Designing a minibinder for a DUF1871 domain-containing protein

How can a small protein grip a surface where greasy side chains, charged groups and exposed backbone lie close together? The site on this DUF1871 domain-containing protein is made of loops and neighbouring helices. Covering its nonpolar groups releases water, but any polar group buried along the way needs a new partner. All the structures and effects here come from computer prediction, and real binding may differ.

The target sequence is: MKTEEILTRIINAWDPLALLAGGAPSNEYDIEIKVICKQVNAATNETQIAQIIYTTFREKTGIELNLLSCLKCAFIVVQEIKGNQQ

The starting minibinder, 94 residues long, is: SPSRLMDLDGEEPDEIFKEGFKALEKLSDEEIDKLLEEAVAYKEERGMIISEESIEIVREKARALKAGKPVDFKKMTKQELIILRNVSMNAINQ

Computed backbone of the complex, before any changes:
Amino acid sequence: MKTEEILTRIINAWDPLALLAGGAPSNEYDIEIKVICKQVNAATNETQIAQIIYTTFREKTGIELNLLSCLKCAFIVVQEIKGNQQ
Amino acid sequence: SPSRLMDLDGEEPDEIFKEGFKALEKLSDEEIDKLLEEAVAYKEERGMIISEESIEIVREKARALKAGKPVDFKKMTKQELIILRNVSMNAINQ
């Protein structure tokens, strides 16, 4: 499974802006996901991914996410990426 | 035309958003305040950082929509529009 597909599943499930819960279509976060995906690889650790998520949402939406929430998401992302390498 | 909700400039809300506005007309000010408090708590739980200033702006605009008054969506931040949308959609479920 490609990193973008992993990120899409995790970020949509997280729904950090509650947009999907509010009726937005499932591609609502795709711009942010693509920007995050370009910066994430097998060597990217949880702290780096959390910062990438925070910065991407701030730059693309103007909305500041709680960094601890971004870190929680980042741990799930790293675990899924590692699981797919096995 | 815009490809997603966050990129709307606010000139014309979509049909779902408009349906929520009609639902606000059926609510009291107290019910709107409760929906706003619930929407803010829900978003903060998911990680959104929301200022008191933005909460008050959304409250003002939701009450204006209830009263049938025009709202200039272009003057709201994206965060405020997202919160207002959630309040409006939750009103449908009342």

Every change is made to the binder, and each variant is compared with the current lead, at first the starting design.

What happens when I49F puts an aromatic ring in the loop after binder helix 2? Predicted binding stays about the same, and the change is not kept. Ile49 makes a backbone hydrogen bond with the target's Glu64 and lies against Glu64, Leu65 and Asn66. Phe49 holds no steady contact, and binder Met48 loses the target's Ile63. The contacts do not explain why these losses cost so little.

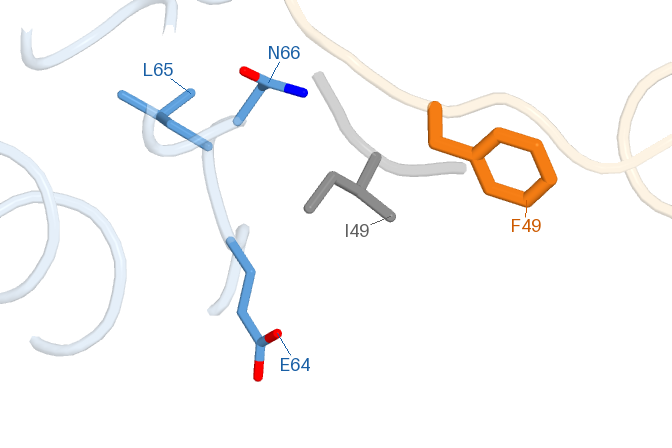
I49F beside target Glu64, Leu65 and Asn66, with the old side chain gray, the new one orange and target residues blue. Dashes in these pictures mark polar contacts in a single prediction; the text goes by what most predictions agree on, which may be fewer bonds.

How does L5A, in the binder's N-terminal loop, fare? It is predicted to leave binding much as it was, so the current lead stays. Leu5 hydrogen-bonds to the target's Glu28 through its backbone, which alanine could also do. That may explain the tolerance, although the variant's placement on the target is uncertain.

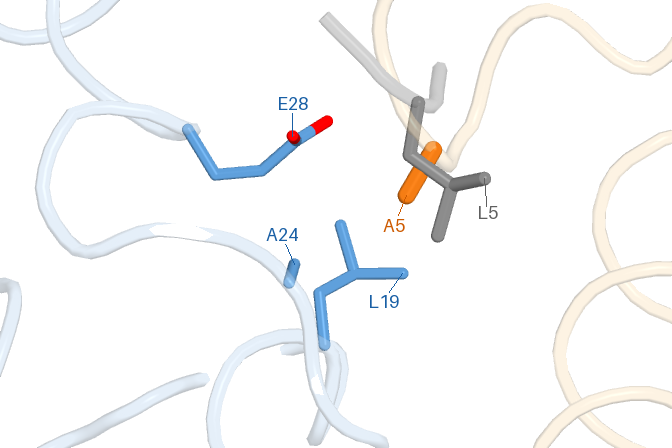
L5A with target Leu19, Ala24 and Glu28.

What does R4P do in the same loop? The modelled interface deteriorates, and the variant is dropped. Arg4 forms a salt bridge with the target's Glu32, hydrogen-bonds to the backbone of Glu28 and rests against Glu28 and Ile31. Proline has neither the reach nor the charge for this, and it stiffens the chain. These are likely costs, but no reliable binding arrangement emerges to confirm them.

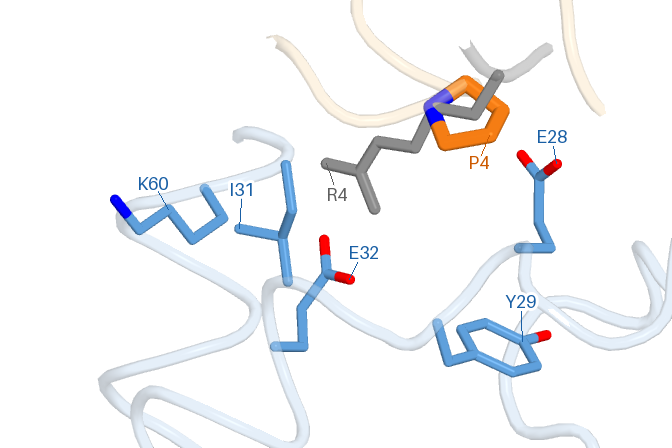
R4P near target Glu28, Ile31 and Glu32.

And if R4E reverses the charge there? This change is predicted to weaken binding and is set aside. The model cannot place the variant with confidence, but a carboxylate standing in for Arg4 would plausibly be repelled by the target's Glu28 and Glu32.

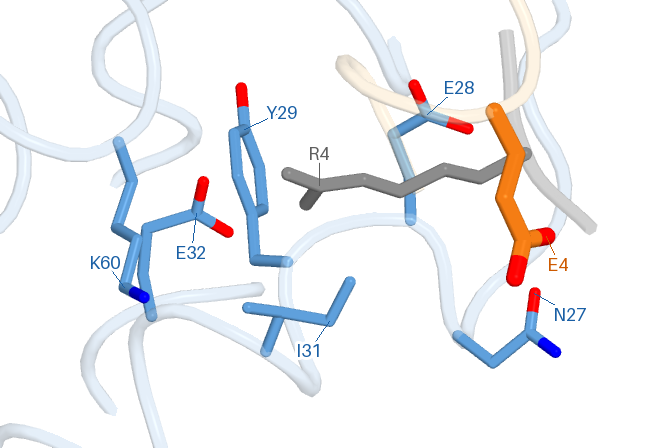
R4E, laid onto the earlier design's pose, near target Glu28, Ile31 and Glu32.

What comes of G47R+I82M, in the loop after helix 2 and in helix 4? The modelled interface deteriorates, so neither change is kept. Gly47 shares a backbone hydrogen bond with the target's Asn66, while Ile82 sits against the target's Leu19. Arginine may constrain the loop, and flexible methionine may fit less snugly. With two changes and no dependable structure of the complex, the blame cannot be divided.

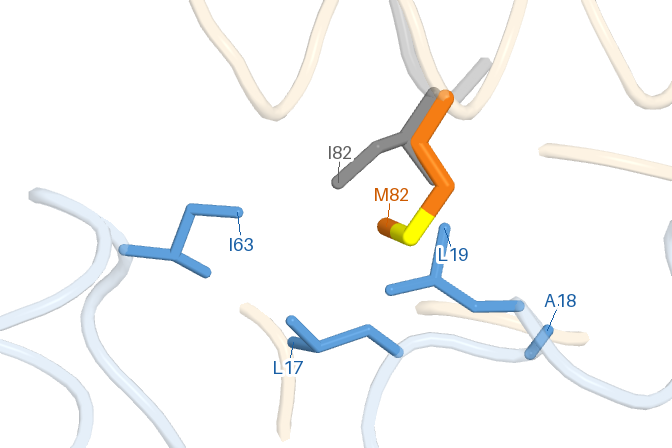
I82M, laid onto the earlier design's pose, with target Leu17, Ala18, Leu19 and Ile63.

Does R85L, in helix 4, make a difference? It is predicted to weaken binding, and Arg85 stays. The arginine has no steady target contact in the starting design, and the variant's position is unresolved, so the contacts offer no explanation.

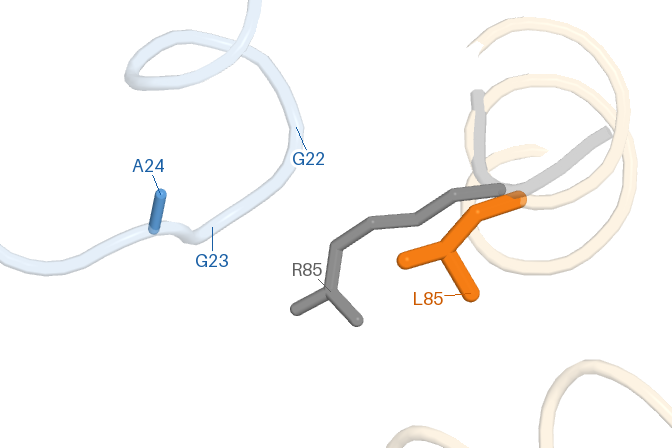
R85L, laid onto the earlier design's pose, near target Gly22, Gly23 and Ala24.

How does the same helix respond to I82K? The modelled interface deteriorates, and the current lead stands. Ile82 gives the target's Leu19 a nonpolar partner, whereas lysine would bring a charge that is costly to take out of water. This is an inference, since the variant has no trustworthy docked position.

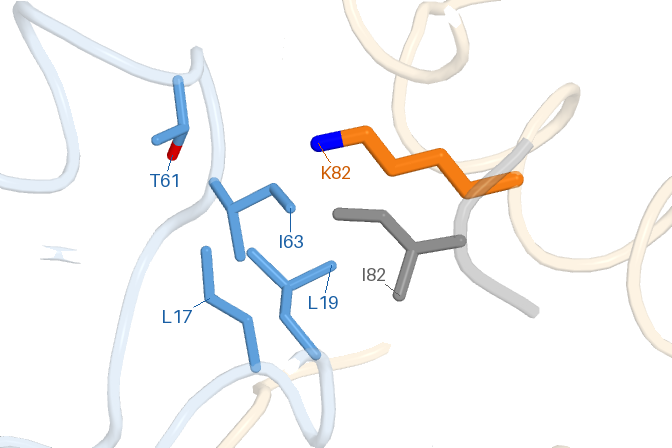
I82K with target Leu17, Leu19, Thr61 and Ile63.

What about R4F+L5Y, two aromatic rings in the N-terminal loop? Predicted binding is essentially unchanged, and the pair is not adopted. Phe4 gives up the arginine's salt bridge and hydrogen bond and settles against the target's Leu19, Ala24 and Glu28. Tyr5 trades a backbone bond to Glu28 for contact with Leu19, which binder Met6 no longer touches. The salt bridge is therefore dispensable in this setting, perhaps because new packing makes up for it.

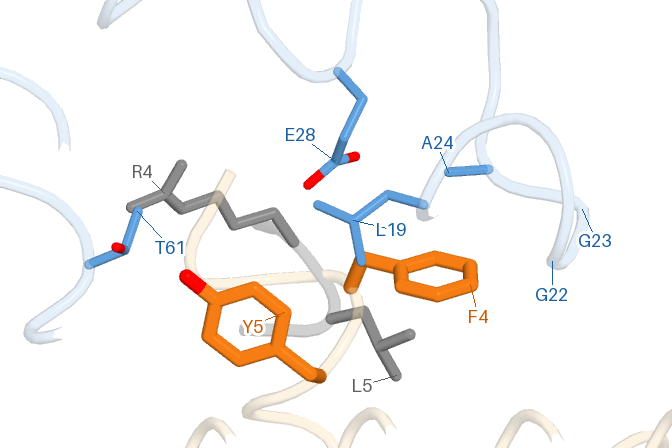
R4F+L5Y, with the old binder laid onto the new pose, near target Leu19, Ala24 and Glu28.

What is the effect of M6Y+L35A, in the N-terminal loop and helix 2? The pair is predicted to strengthen binding and becomes the current lead. Met6 touches the target's Leu17, Leu19 and Thr61 and bonds through its backbone to Glu28. Tyr6 retains only Leu19 and Thr61, though its rigid ring may cover them well. Position 35 has no steady target contact before or after.

Elsewhere, binder Tyr42 gains a hydrogen bond to target Asp15, binder Asn86 gains one to the backbone of target Ala18, and binder Arg46 meets target Trp14. Binder Met48 and Ile49 lose part of their hold on target residues 63 to 65. Neither change is tested alone, so the credit belongs to the pair.

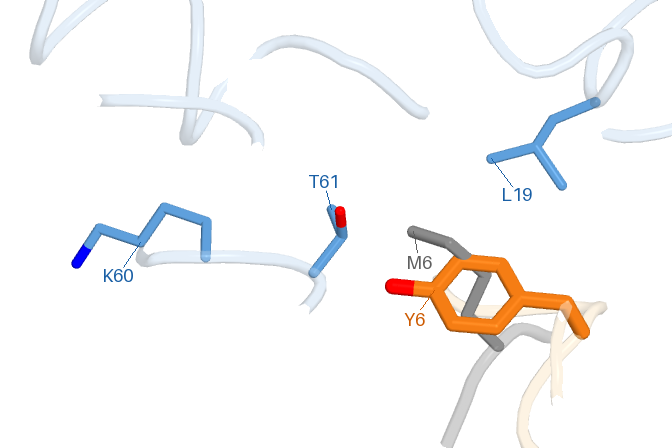
M6Y, with the old binder laid onto the new pose, beside target Leu19, Lys60 and Thr61.

How does S3A, near the N-terminus, affect this design? The modelled interface deteriorates, and serine is retained. Ser3 only grazes the target's Glu28, and the alanine variant cannot be positioned reliably. So faint a contact does not account for the decline.

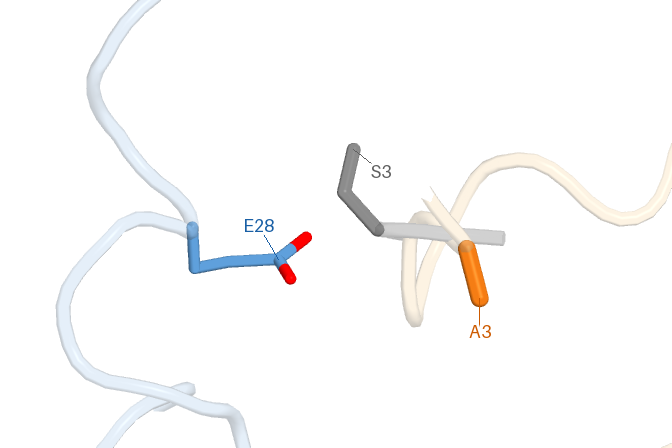
S3A near target Glu28.

What follows from K43I in helix 2? The modelled interface improves greatly, and this variant takes over as the current lead. Lys43 lies against the target's Ala18, which Ile43 merely brushes. Binder Met48 regains target Ile63, however, and binder Ile49 recovers target Leu65 and its backbone bond with Glu64. The Tyr42 bond to target Asp15 and the Arg46 packing on target Trp14 disappear. The benefit seems indirect: replacing a long, charged side chain may let the adjoining loop seat better.

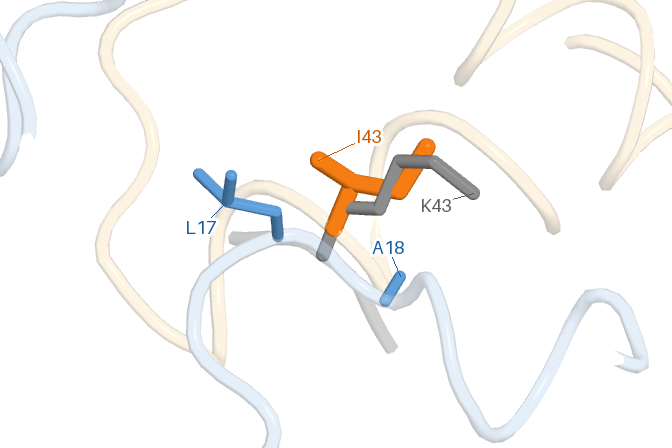
K43I beside target Leu17 and Ala18.

What does S3A do with Ile43 in place? This time predicted binding holds level, and the change is not carried forward. Ser3 lightly touches the target's Pro25 and Glu28, while Ala3 rests on Pro25. Binder Arg46 swaps packing on target Asp15 for a bond to its backbone and contact with Ala18, and binder Arg85 leaves target Gly22. The effect of this substitution appears to depend on the rest of the binder.

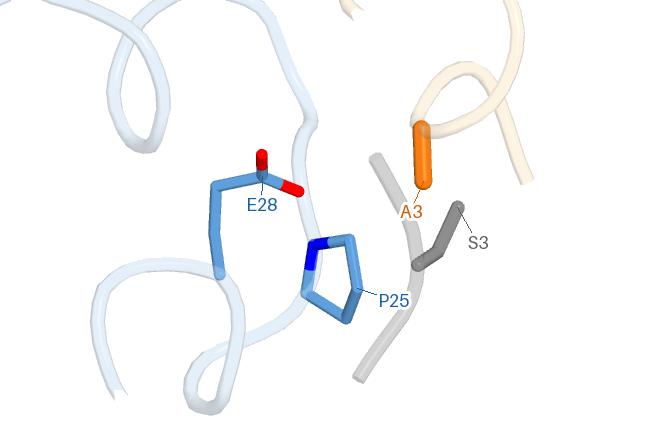
S3A, with the old binder laid onto the new pose, near target Pro25 and Glu28.

How does P2E+S3N play out at the same tip? The modelled interface neither improves nor deteriorates appreciably, so the current lead remains. Position 2 has no steady target contact in either form, and Asn3 loses the serine's light touch on target Pro25 and Glu28. Both polar replacements probably stay in water, where they matter little.

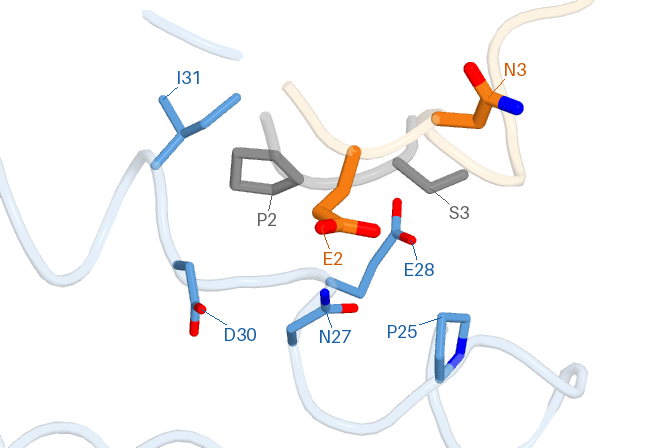
P2E+S3N near target Pro25, Asn27 and Glu28.

Does K78R, which keeps a positive charge in helix 4, alter anything? It is predicted to strengthen binding and gives the new current lead. Lys78 makes only glancing contact with the target's Thr61 and Ile63. Arg78 packs against Thr61 and hydrogen-bonds to its backbone, probably because the guanidinium group reaches farther and offers more donors. Binder Arg46 also exchanges packing on target Asp15 for a bond to its backbone and contact with Ala18.

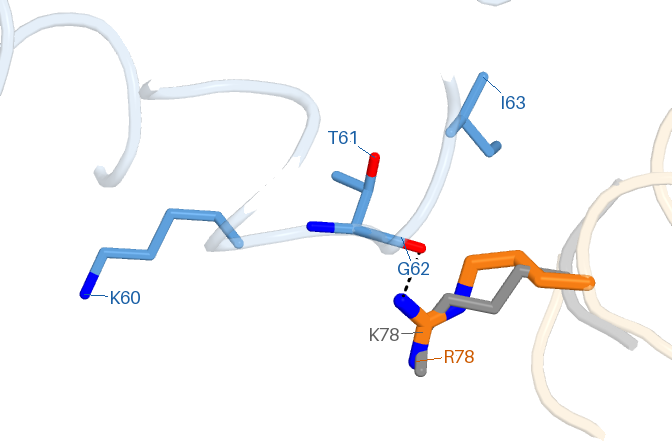
K78R with target Lys60, Thr61, Gly62 and Ile63.

What results from Y6Q+I82W, in the N-terminal loop and helix 4? The pair is predicted to weaken binding severely and is discarded. Tyr6 and Ile82 both cover the target's Leu19, and Ile82 also meets Leu17. Glutamine is a more polar partner for a leucine, and tryptophan may be too bulky. The variant has no credible placement, and either change could be responsible.

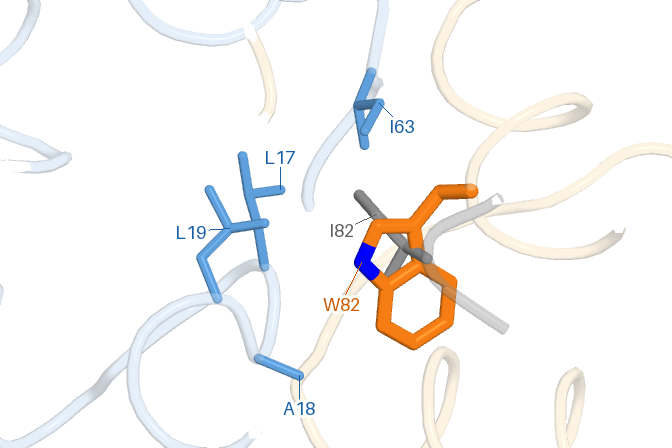
I82W with target Leu17, Ala18, Leu19 and Ile63.

How does the loop after helix 2 take M48Y+I49N? The modelled interface deteriorates sharply, and both changes are dropped. Tyr48 keeps the methionine's contacts with target Leu17 and Ile63 and adds Leu65, but Asn49 loses the backbone bond to Glu64 and all steady packing. Binder Arg46 lets go of target Asp15, Pro16 and Ala18, and new contacts from binder Leu5, Tyr42 and Ile43 do not compensate. Since I49F sheds the same position 49 contacts at little predicted cost, a wider shift of the loop may be the cause.

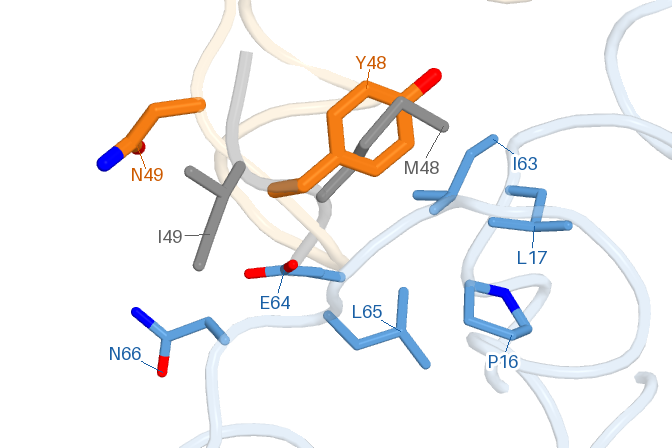
M48Y+I49N with target Leu17, Ile63, Glu64, Leu65 and Asn66.

What happens with G47Q in that loop? It is predicted to weaken binding greatly, so glycine stays. Gln47 preserves the backbone bond with the target's Asn66 and adds packing on Asn66 and Ser69, while binder Leu5 and Tyr42 also gain contacts. Yet binder Arg46 again loses its bond to the target's Asp15 backbone and its packing on Pro16 and Ala18. Glycine may permit a backbone shape that positions Arg46, which would also fit the decline with G47R+I82M.

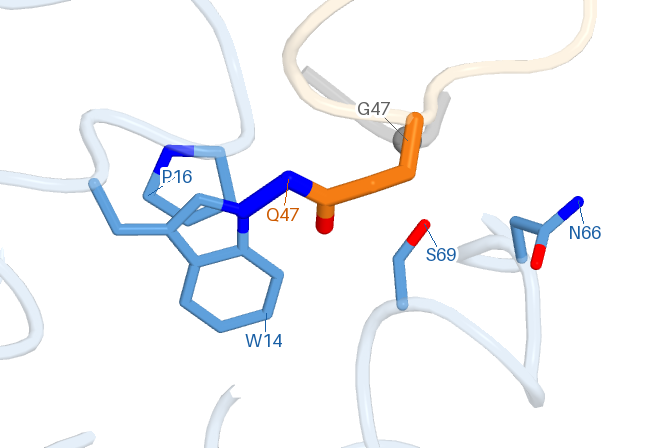
G47Q with target Trp14, Pro16, Asn66 and Ser69.

The best design overall carries M6Y+L35A+K43I+K78R. Its interface is modelled with confidence, and it is predicted to bind far better than the starting design.

Its sequence is: SPSRLYDLDGEEPDEIFKEGFKALEKLSDEEIDKALEEAVAYIEERGMIISEESIEIVREKARALKAGKPVDFKKMTRQELIILRNVSMNAINQ

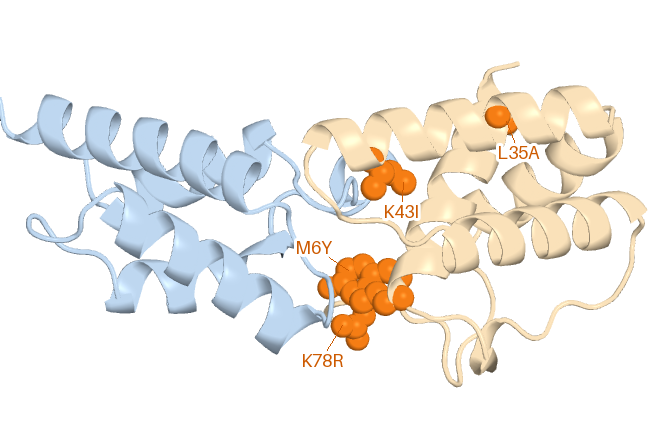
The final complex, with the target pale blue, the binder pale orange and side chains that differ from the start as orange spheres.

For this target, the predictions favor a nonpolar centre ringed by hydrogen bonds to backbone. Binder Tyr6, Met48 and a compact, branched Ile82 cover the target's Leu17, Leu19 and Ile63, while binder Tyr42 lies on target Ala18 and Ala21. Around them, binder arginines reach the target's backbone: Arg46 at Trp14 and Asp15, Arg78 at Thr61, and Arg85 at Gly22. Binder Gly47 and Ile49 pair with the backbone of target Asn66 and Glu64, and isoleucine is preferred to lysine at nearby binder position 43.

In the binder, the predictions argue against giving position 47 a side chain, putting a charge at 82, replacing Arg85 with leucine, or placing proline or glutamate at 4. They also disfavor the pairs Y6Q+I82W and M48Y+I49N. Positions 2 and 5 appear more forgiving, and position 3 depends on context. A change that adds contacts of its own can still weaken predicted binding, so it is best judged by what happens to the whole interface.